# Substitutions in a nanobody against a PadR family regulator

The target was a PadR family transcriptional regulator from Thermoprotei.

Target sequence: MAYQRLVKKMTIENLWMYILRLLVEKPMYGGEIIQALRERFGIKSAAVTIYVVLYRMEREGLIKKVKEDKKRGKRDGRAYYKPTIKGIKTLEQGLEFIKSTYMKLQVGEKDVNEIQR

Starting nanobody, numbered sequentially along the chain: QVKLEESGGGSVQTGGSLRLTCAASGRTYMVRGYGWFRQAPGKEREFVSGIRVKSGSTGYADSVKGRFTISRDNAKNTVDLQMNSLKPEDTAIYYCAATLYGGDDWDEDDFAYWGQGTQVTVSS

In silico complex, binder last:
């Protein structure tokens, strides 16, 4: 119930964080992203879902496609993605939010550090 | 959230050497690469050298290959650029930059954090 709802919100409904986390390491195409989400984060998602998320992320300016003249060594006809600076900063904001939320929800002596983000 | 501070700039005669140091602080565990860029008066800023944190892989602009060496000290969170055989054409403001992007290219657009710059002047 509540826990499963949290897991869904933190994973399937916010795949952008995990996708950006992957793309900061290297450019990837959709198939690589699907495989890496499973292997590294245990996240299983349909391919159509990943394409929808990639489309939204691109329209939001979080990622961009690698241009043909910058695809040296990757001439397989696939669309490769890389993060934008906006995407990287947005991921940093998301990670800071998660850390801050964890610290605020933590029981005990950590309660006094609520000013940290 | 990553702060970068350059040092080691100055004036030197043609053929001389300088060592630039970039000190990184803040959330440096997220950094995947460091780069040195430079901007001469009236010119666009250009890539000089870069180093990947995880692999240690380095890159150099053709104009500095064989003369400049980039290195990193993980314990001190510093990135150095040893500049040998300096030429008047190397005169510029040198910037340290950090990227959270780990791709193989050294595109300036991928660097989110920048230092204030340090002047290097090479006289004839």
């Amino acid at each position: 119930m509540a826990y499963q709802r949290l897991v869904k919100k933190m994973t399937i409904e916010n795949l952008w964080m995990y996708i950006l986390r992957l793309l900061v390491e290297k450019p990837m195409y959709g198939g690589e992203i699907i495989q890496a989400l499973r292997e590294r984060f245990g996240i299983k998602s349909a391919a159509v879902t990943i394409y929808v998320v990639l489309y939204r992320m691109e329209r939001e300016g979080l990622i961009k496609k690698v241009k043909e003249d910058k695809k040296r060594g990757k001439r397989d006809g696939r669309a490769y993605y890389k993060p934008t600076i906006k995407g990287i900063k947005t991921l940093e904001q998301g990670l800071e939010f998660i850390k801050s939320t964890y610290m605020k929800l933590q029981v005990g002596e950590k309660d006094v550090n609520e000013i940290q983000r | 959230q990553v702060k970068l501070e350059e040092s080691g700039g100055g004036s030197v005669q043609t053929g001389g050497s300088l060592r630039l140091t970039c000190a990184a602080s803040g959330r440096t565990y997220m950094v995947r690469g460091y780069g040195w860029f430079r901007q001469a008066p009236g010119k666009e800023r250009e890539f000089v050298s870069g180093i990947r944190v995880k692999s240690g892989s380095t890159g150099y602009a053709d104009s500095v290959k064989g003369r400049f060496t980039i290195s990193r000290d993980n314990a001190k969170n510093t990135v150095d650029l040893q500049m040998n055989s300096l030429k008047p054409e190397d005169t510029a403001i040198y910037y340290c930059a950090a990227t959270l992007y780990g791709g193989d290219d050294w595109d300036e657009d991928d660097f989110a954090y920048w230092g204030q710059g340090t002047q290097v002047t090479v006289s004839s």

All structures and binding effects here were computed rather than measured, and could be mistaken.

## D to P at position 104

When D to P at position 104 was modeled, the complex was stabilized, and this design became the incumbent. The CDR3 aspartate had made no steady contact, and proline only grazed target P27, though it may have helped by stiffening the loop. Binder D110 gained a salt bridge to target K64, while binder Y113 lost its hydrogen bond to target E92.

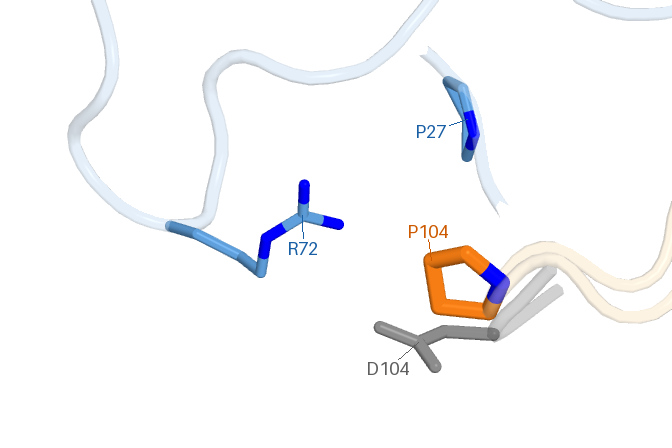
D to P at position 104 near target P27 and R72, with the old side chain gray, the new one orange and target residues blue. Each close-up shows one of several predicted models, with close polar atoms joined by dashes; the text goes by what most predictions agree on, which may be fewer bonds.

## L to W at position 100

The predicted change in binding for L to W at position 100 was negligible, so the incumbent stayed. In CDR3, leucine had packed against target I88, and tryptophan also reached L91, E92 and L95. Losses elsewhere, including salt bridges from binder D105 and D110, may have offset the broader packing.

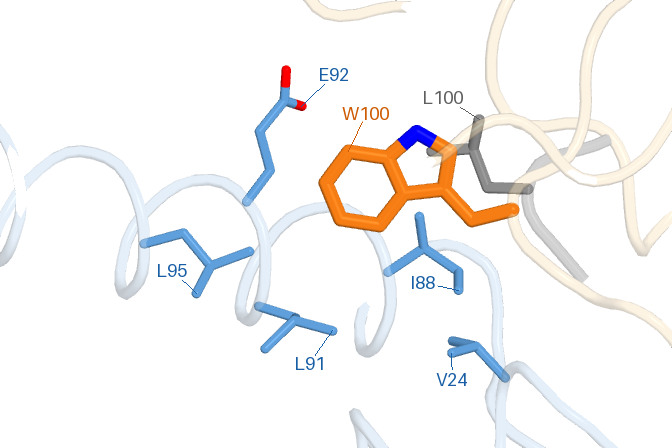
L to W at position 100, with target I88, L91, E92 and L95.

## R to K at position 27, G to R at 102, D to E at 110

With these substitutions applied, predicted binding fell sharply. Binder R27, in CDR1, had paired with target E96, G102 had shared a backbone hydrogen bond with target V24, and D110 had bridged to target K64 and K82. The variant could not be placed reliably, and no single substitution could be blamed.

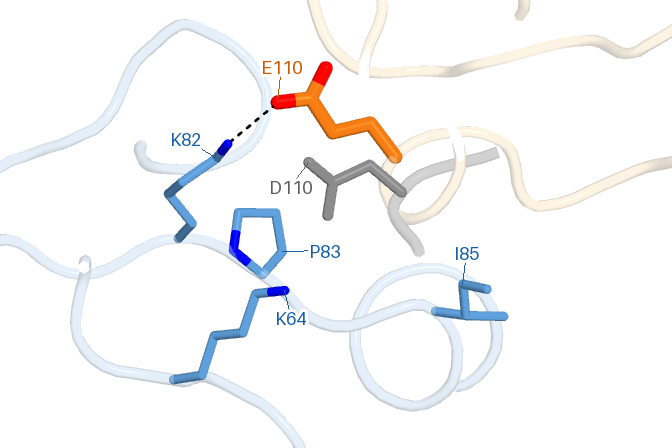
D to E at position 110, with target K64, K82, P83 and I85.

## Y to S at position 29, G to N at 102, D to E at 109

Modeling these together stabilized the complex, and all were carried forward. Position 29 made no steady contact either way. N102 kept the backbone bond to target V24, packed against E25 and hydrogen-bonded to its backbone. D109 had only brushed the target, whereas the longer glutamate formed salt bridges with K64 and K82, although binder D105 and D110 lost bridges to those lysines. The credit could not be apportioned.

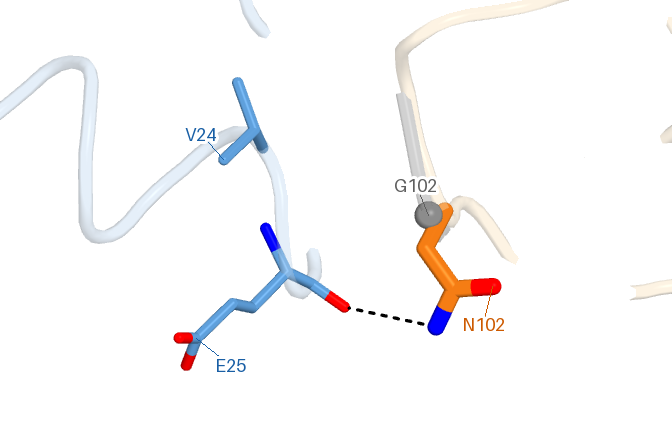
G to N at position 102, with target V24 and E25.

## L to W at position 100, with N102 and E109

The computed effect of L to W at position 100 was again negligible, and leucine stayed. Tryptophan spread from target I88 onto L91, E92 and L95 as before, but binder M30 left target E92 and binder D107 lost a bridge to target K82.

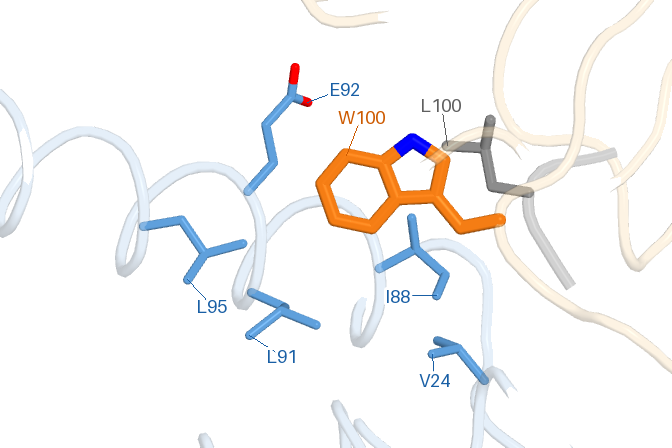
L to W at position 100 beside target V24, I88, L91, E92 and L95.

## D to T at position 105

With D to T at position 105, binding was predicted to go down. The CDR3 aspartate had rested against target K70, while threonine made no lasting contact. An acid probably suited this basic neighborhood better.

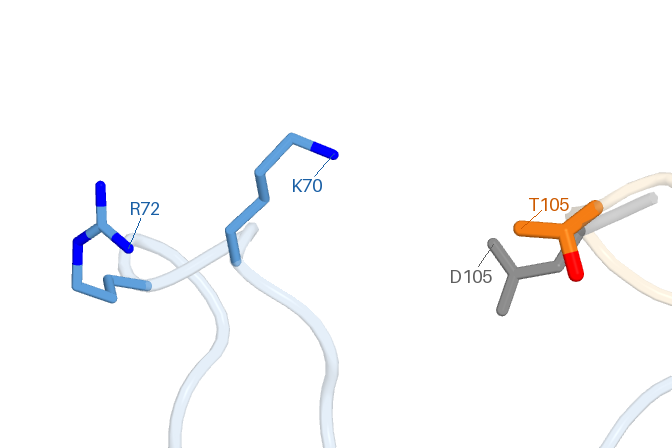
D to T at position 105, with target K70 and R72.

## D to W at position 110

When D to W at position 110 was modeled, the complex was severely destabilized. The aspartate had formed a salt bridge with target K82, which a bulky, neutral ring could not replace. No dependable binding geometry emerged, so lost charge and crowding both remained possible causes.

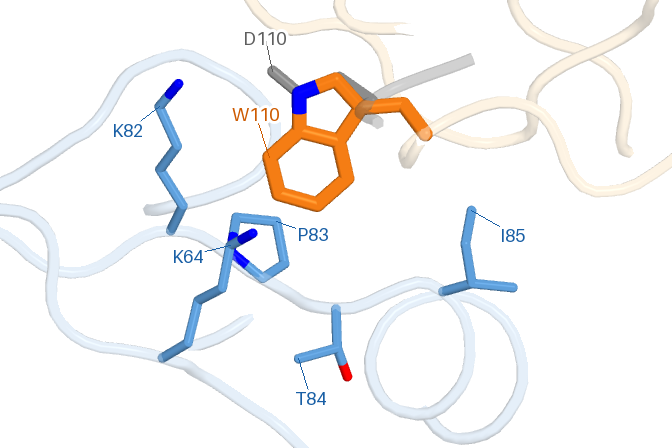
D to W at position 110, with target K64, K82, P83, T84 and I85.

## E to S at position 109

The predicted change for E to S at position 109 was a decrease in binding. Glutamate had bridged to target K64 and K82, but serine merely skimmed I85, and binder D107 also lost K82. New packing elsewhere apparently could not replace the charge pairing.

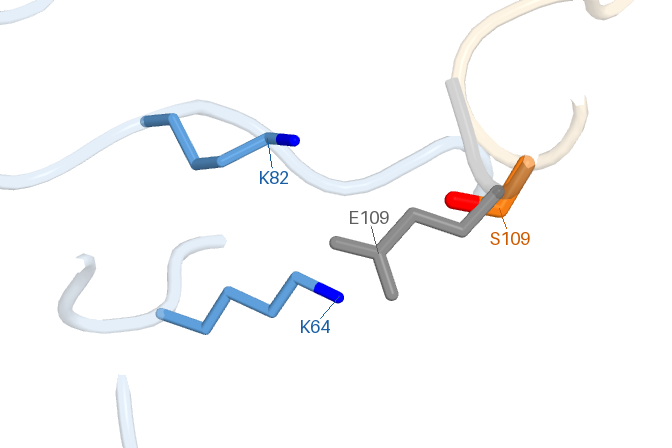
E to S at position 109, with target K64 and K82.

## G to M at position 33

With G to M at position 33, binding was expected to go up, and this design became the incumbent. Neither residue at this CDR1 position touched the target steadily, so any benefit was presumably indirect, perhaps through support of the loops. Binder M30 shifted from target E92 to L95, and binder Y101 gained packing against target P27 and I88.

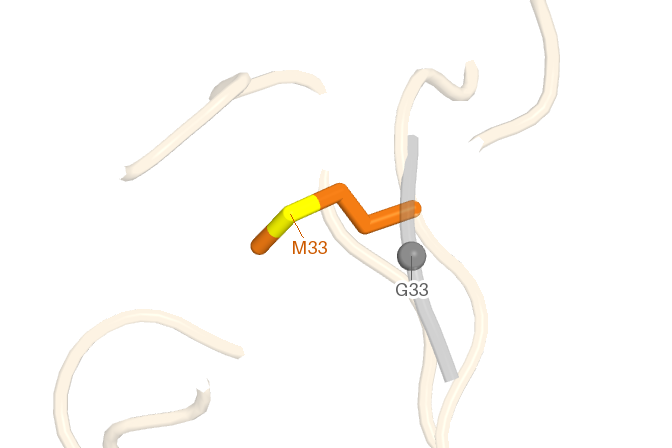
G to M at position 33, with no target residue close enough to be drawn.

## R to A at position 32

Modeling R to A at position 32 left the complex essentially unaffected, and arginine stayed. This CDR1 side chain had packed against target V24 while sitting near the like charge of target R21. Alanine shed both the packing and the repulsion, which may have canceled out.

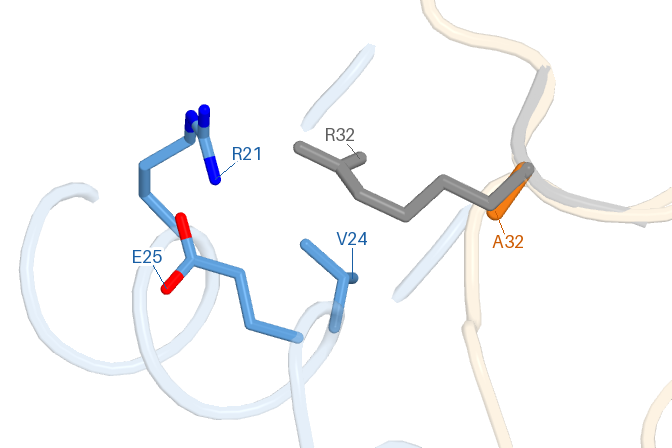
R to A at position 32, with target R21, V24 and E25.

## D to N at position 107, D to L at 110, Y to R at 113

The computed change for this combination was a large decrease in binding. N107 lost the salt bridge to target K70, and L110 traded the one to K82 for packing against I88. R113 replaced a hydrogen bond to target E92 with a salt bridge but came close to K89. Removing acids and adding a base plausibly suited this lysine-rich surface poorly.

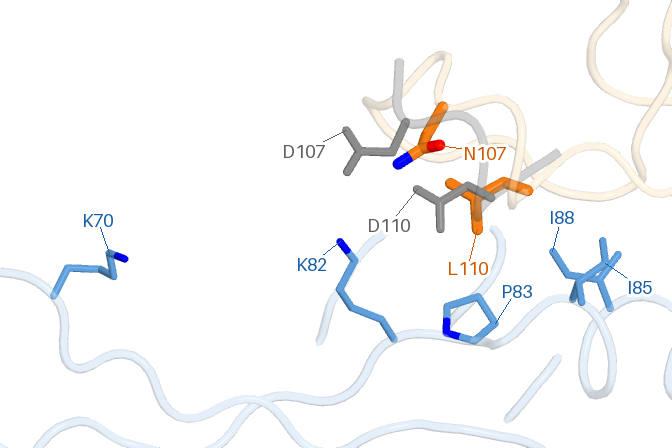
D to L at position 110 and D to N at 107, with target K70, K82, I85 and I88.

## R to K at position 32

With R to K at position 32, predicted binding went down. Lysine remained near target R21 but lost the packing against V24. Unlike alanine, it seemed to keep the cost of the charge without the compensation.

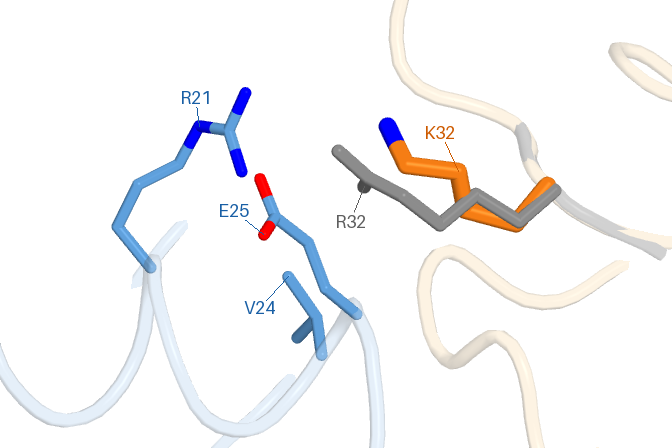
R to K at position 32, with target R21, V24 and E25.

## R to Y at position 32, Y to F at 101, D to G at 110

When these were modeled, the complex was strongly destabilized. Y32 packed against target V24 and E25 without the repulsion from R21. F101 kept target V24, P27, P83 and I88 but lost L23 and K82, and G110 gave up its bridge to K82. Disengaging that lysine was a likely cause, though no substitution was tested alone.

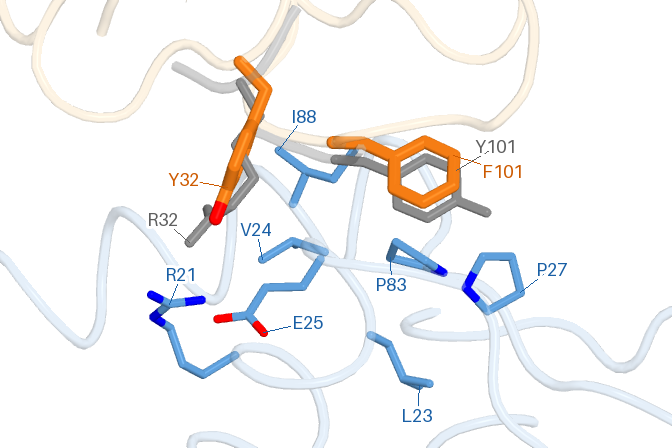
Y to F at position 101 and R to Y at 32, with target R21, L23, V24, E25, P27, P83 and I88.

## R to S at position 32, N to S at 102, E to Y at 109

The predicted change for this set was a decrease in binding. S32 left target V24, S102 kept its backbone bond to V24 but lost E25, and Y109 exchanged the salt bridge to K82 for a glancing contact with I85. The result echoed serine at 109, although the other substitutions could have contributed.

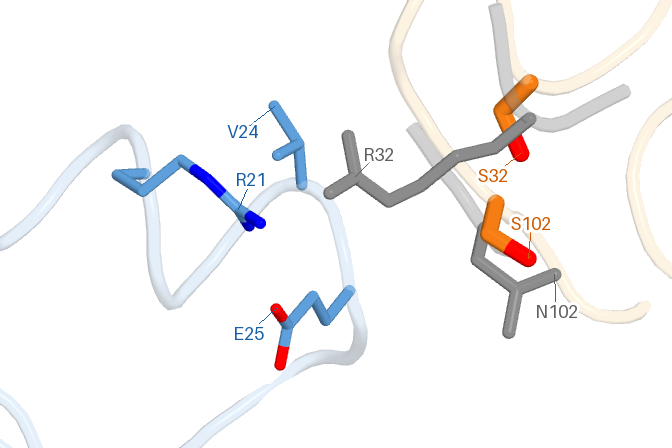
N to S at position 102 and R to S at 32, with target R21, V24 and E25.

## L to N at position 100

With L to N at position 100, predicted binding stayed flat, and the incumbent was kept. Asparagine packed against target I88 as leucine had, suggesting that this contact did not require a hydrophobic side chain.

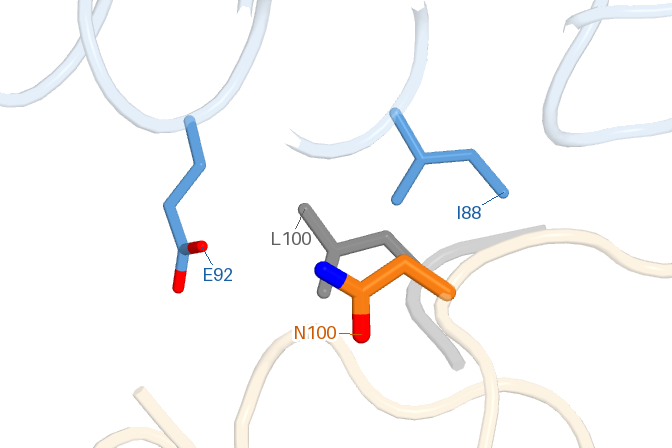
L to N at position 100, with target I88 and E92.

## A to T at position 112

Modeling A to T at position 112 destabilized the complex. The CDR3 alanine had packed against target I85, whereas threonine met K89 instead. Binder Y101 lost target P27 and binder D107 lost target K70, so the branched side chain may have displaced the loop.

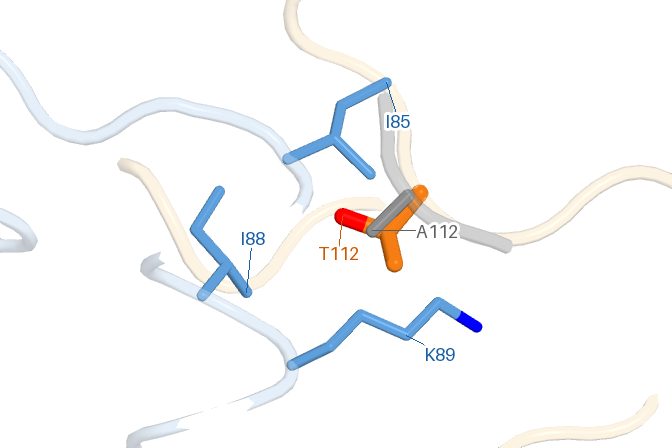
A to T at position 112, with target I85, I88 and K89.

## D to I at position 107, F to R at 111, Y to N at 113

The computed change for these substitutions was a steep drop in binding. Binder D107 had paired with target K70, F111 had grazed I85, and Y113 had hydrogen-bonded to E92. No trustworthy arrangement was found for the variant, so its contacts could not explain the result.

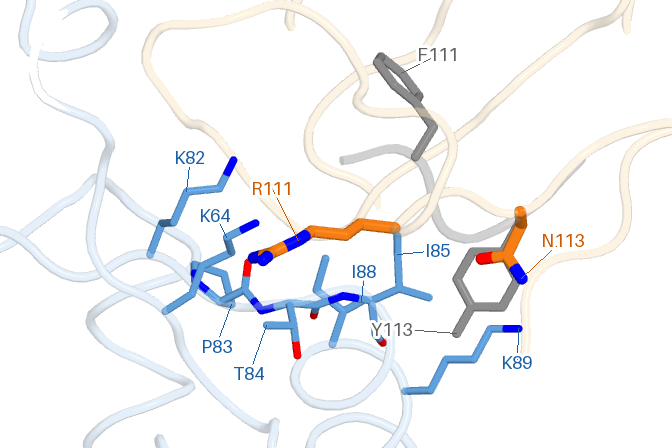
F to R at position 111 and Y to N at 113, laid onto the earlier design's pose, with target K64, K82, I85, I88 and K89.

## L to W at position 100, with M33

With L to W at position 100 applied to this incumbent, binding was predicted to go up, and tryptophan was kept. It again extended from target I88 across L91, E92 and L95, while binder M30 left L95 and Y101 left I88. This time no salt bridge was lost. M33, the only sequence difference from the previous attempt, may have helped the loops accommodate the ring.

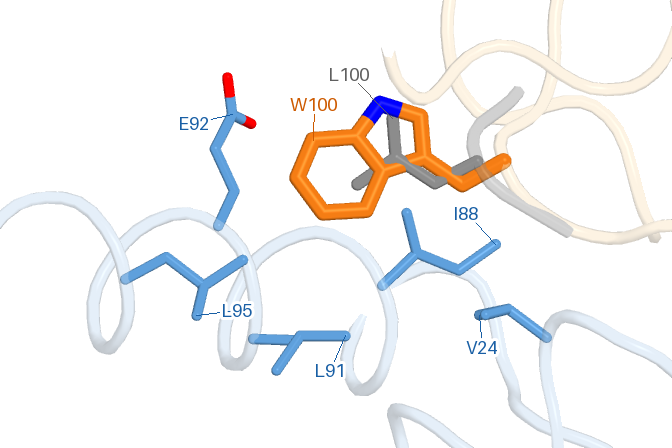
L to W at position 100 against target V24, I88, L91, E92 and L95.

## The final design

That last design was the best overall, with a confidently modeled interface and far better predicted binding than the start. It carried S29, M33, W100, N102, P104 and E109.

Final sequence: QVKLEESGGGSVQTGGSLRLTCAASGRTSMVRMYGWFRQAPGKEREFVSGIRVKSGSTGYADSVKGRFTISRDNAKNTVDLQMNSLKPEDTAIYYCAATWYNGPDWDEEDFAYWGQGTQVTVSS

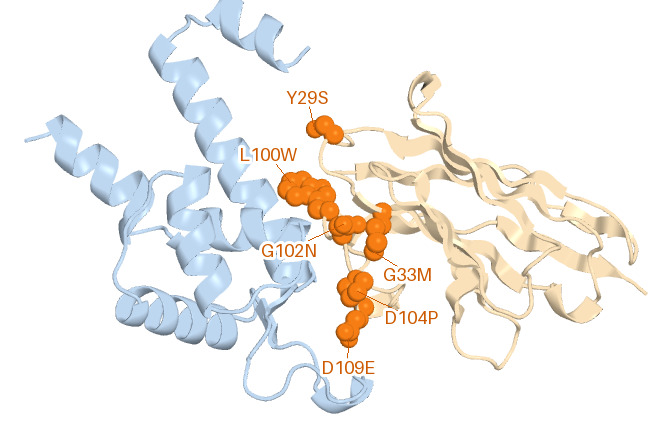
The final complex, target pale blue and binder pale orange, with side chains that differ from the start as orange spheres.

## What the predictions favored

The predictions favored an acidic CDR3 facing target K64, K70 and K82, with aspartates at binder positions 105, 107 and 110 and glutamate at 109. Every design that replaced D110 fared far worse, though only tryptophan was tried there alone.

Beside these acids, binder Y101 covered target V24, P27, K82 and P83, N102 hydrogen-bonded to the backbone of V24 and E25, and P104 rested on P27. Along the target's helix, W100 covered I88, L91, E92 and L95, paying off only with M33 present, while binder Y113 bonded to E92 and binder R27 paired with E96.

The predictions argued against stripping the CDR3 acids, enlarging A112 to threonine, or placing lysine at binder position 32, where its charge faced target R21 without useful packing.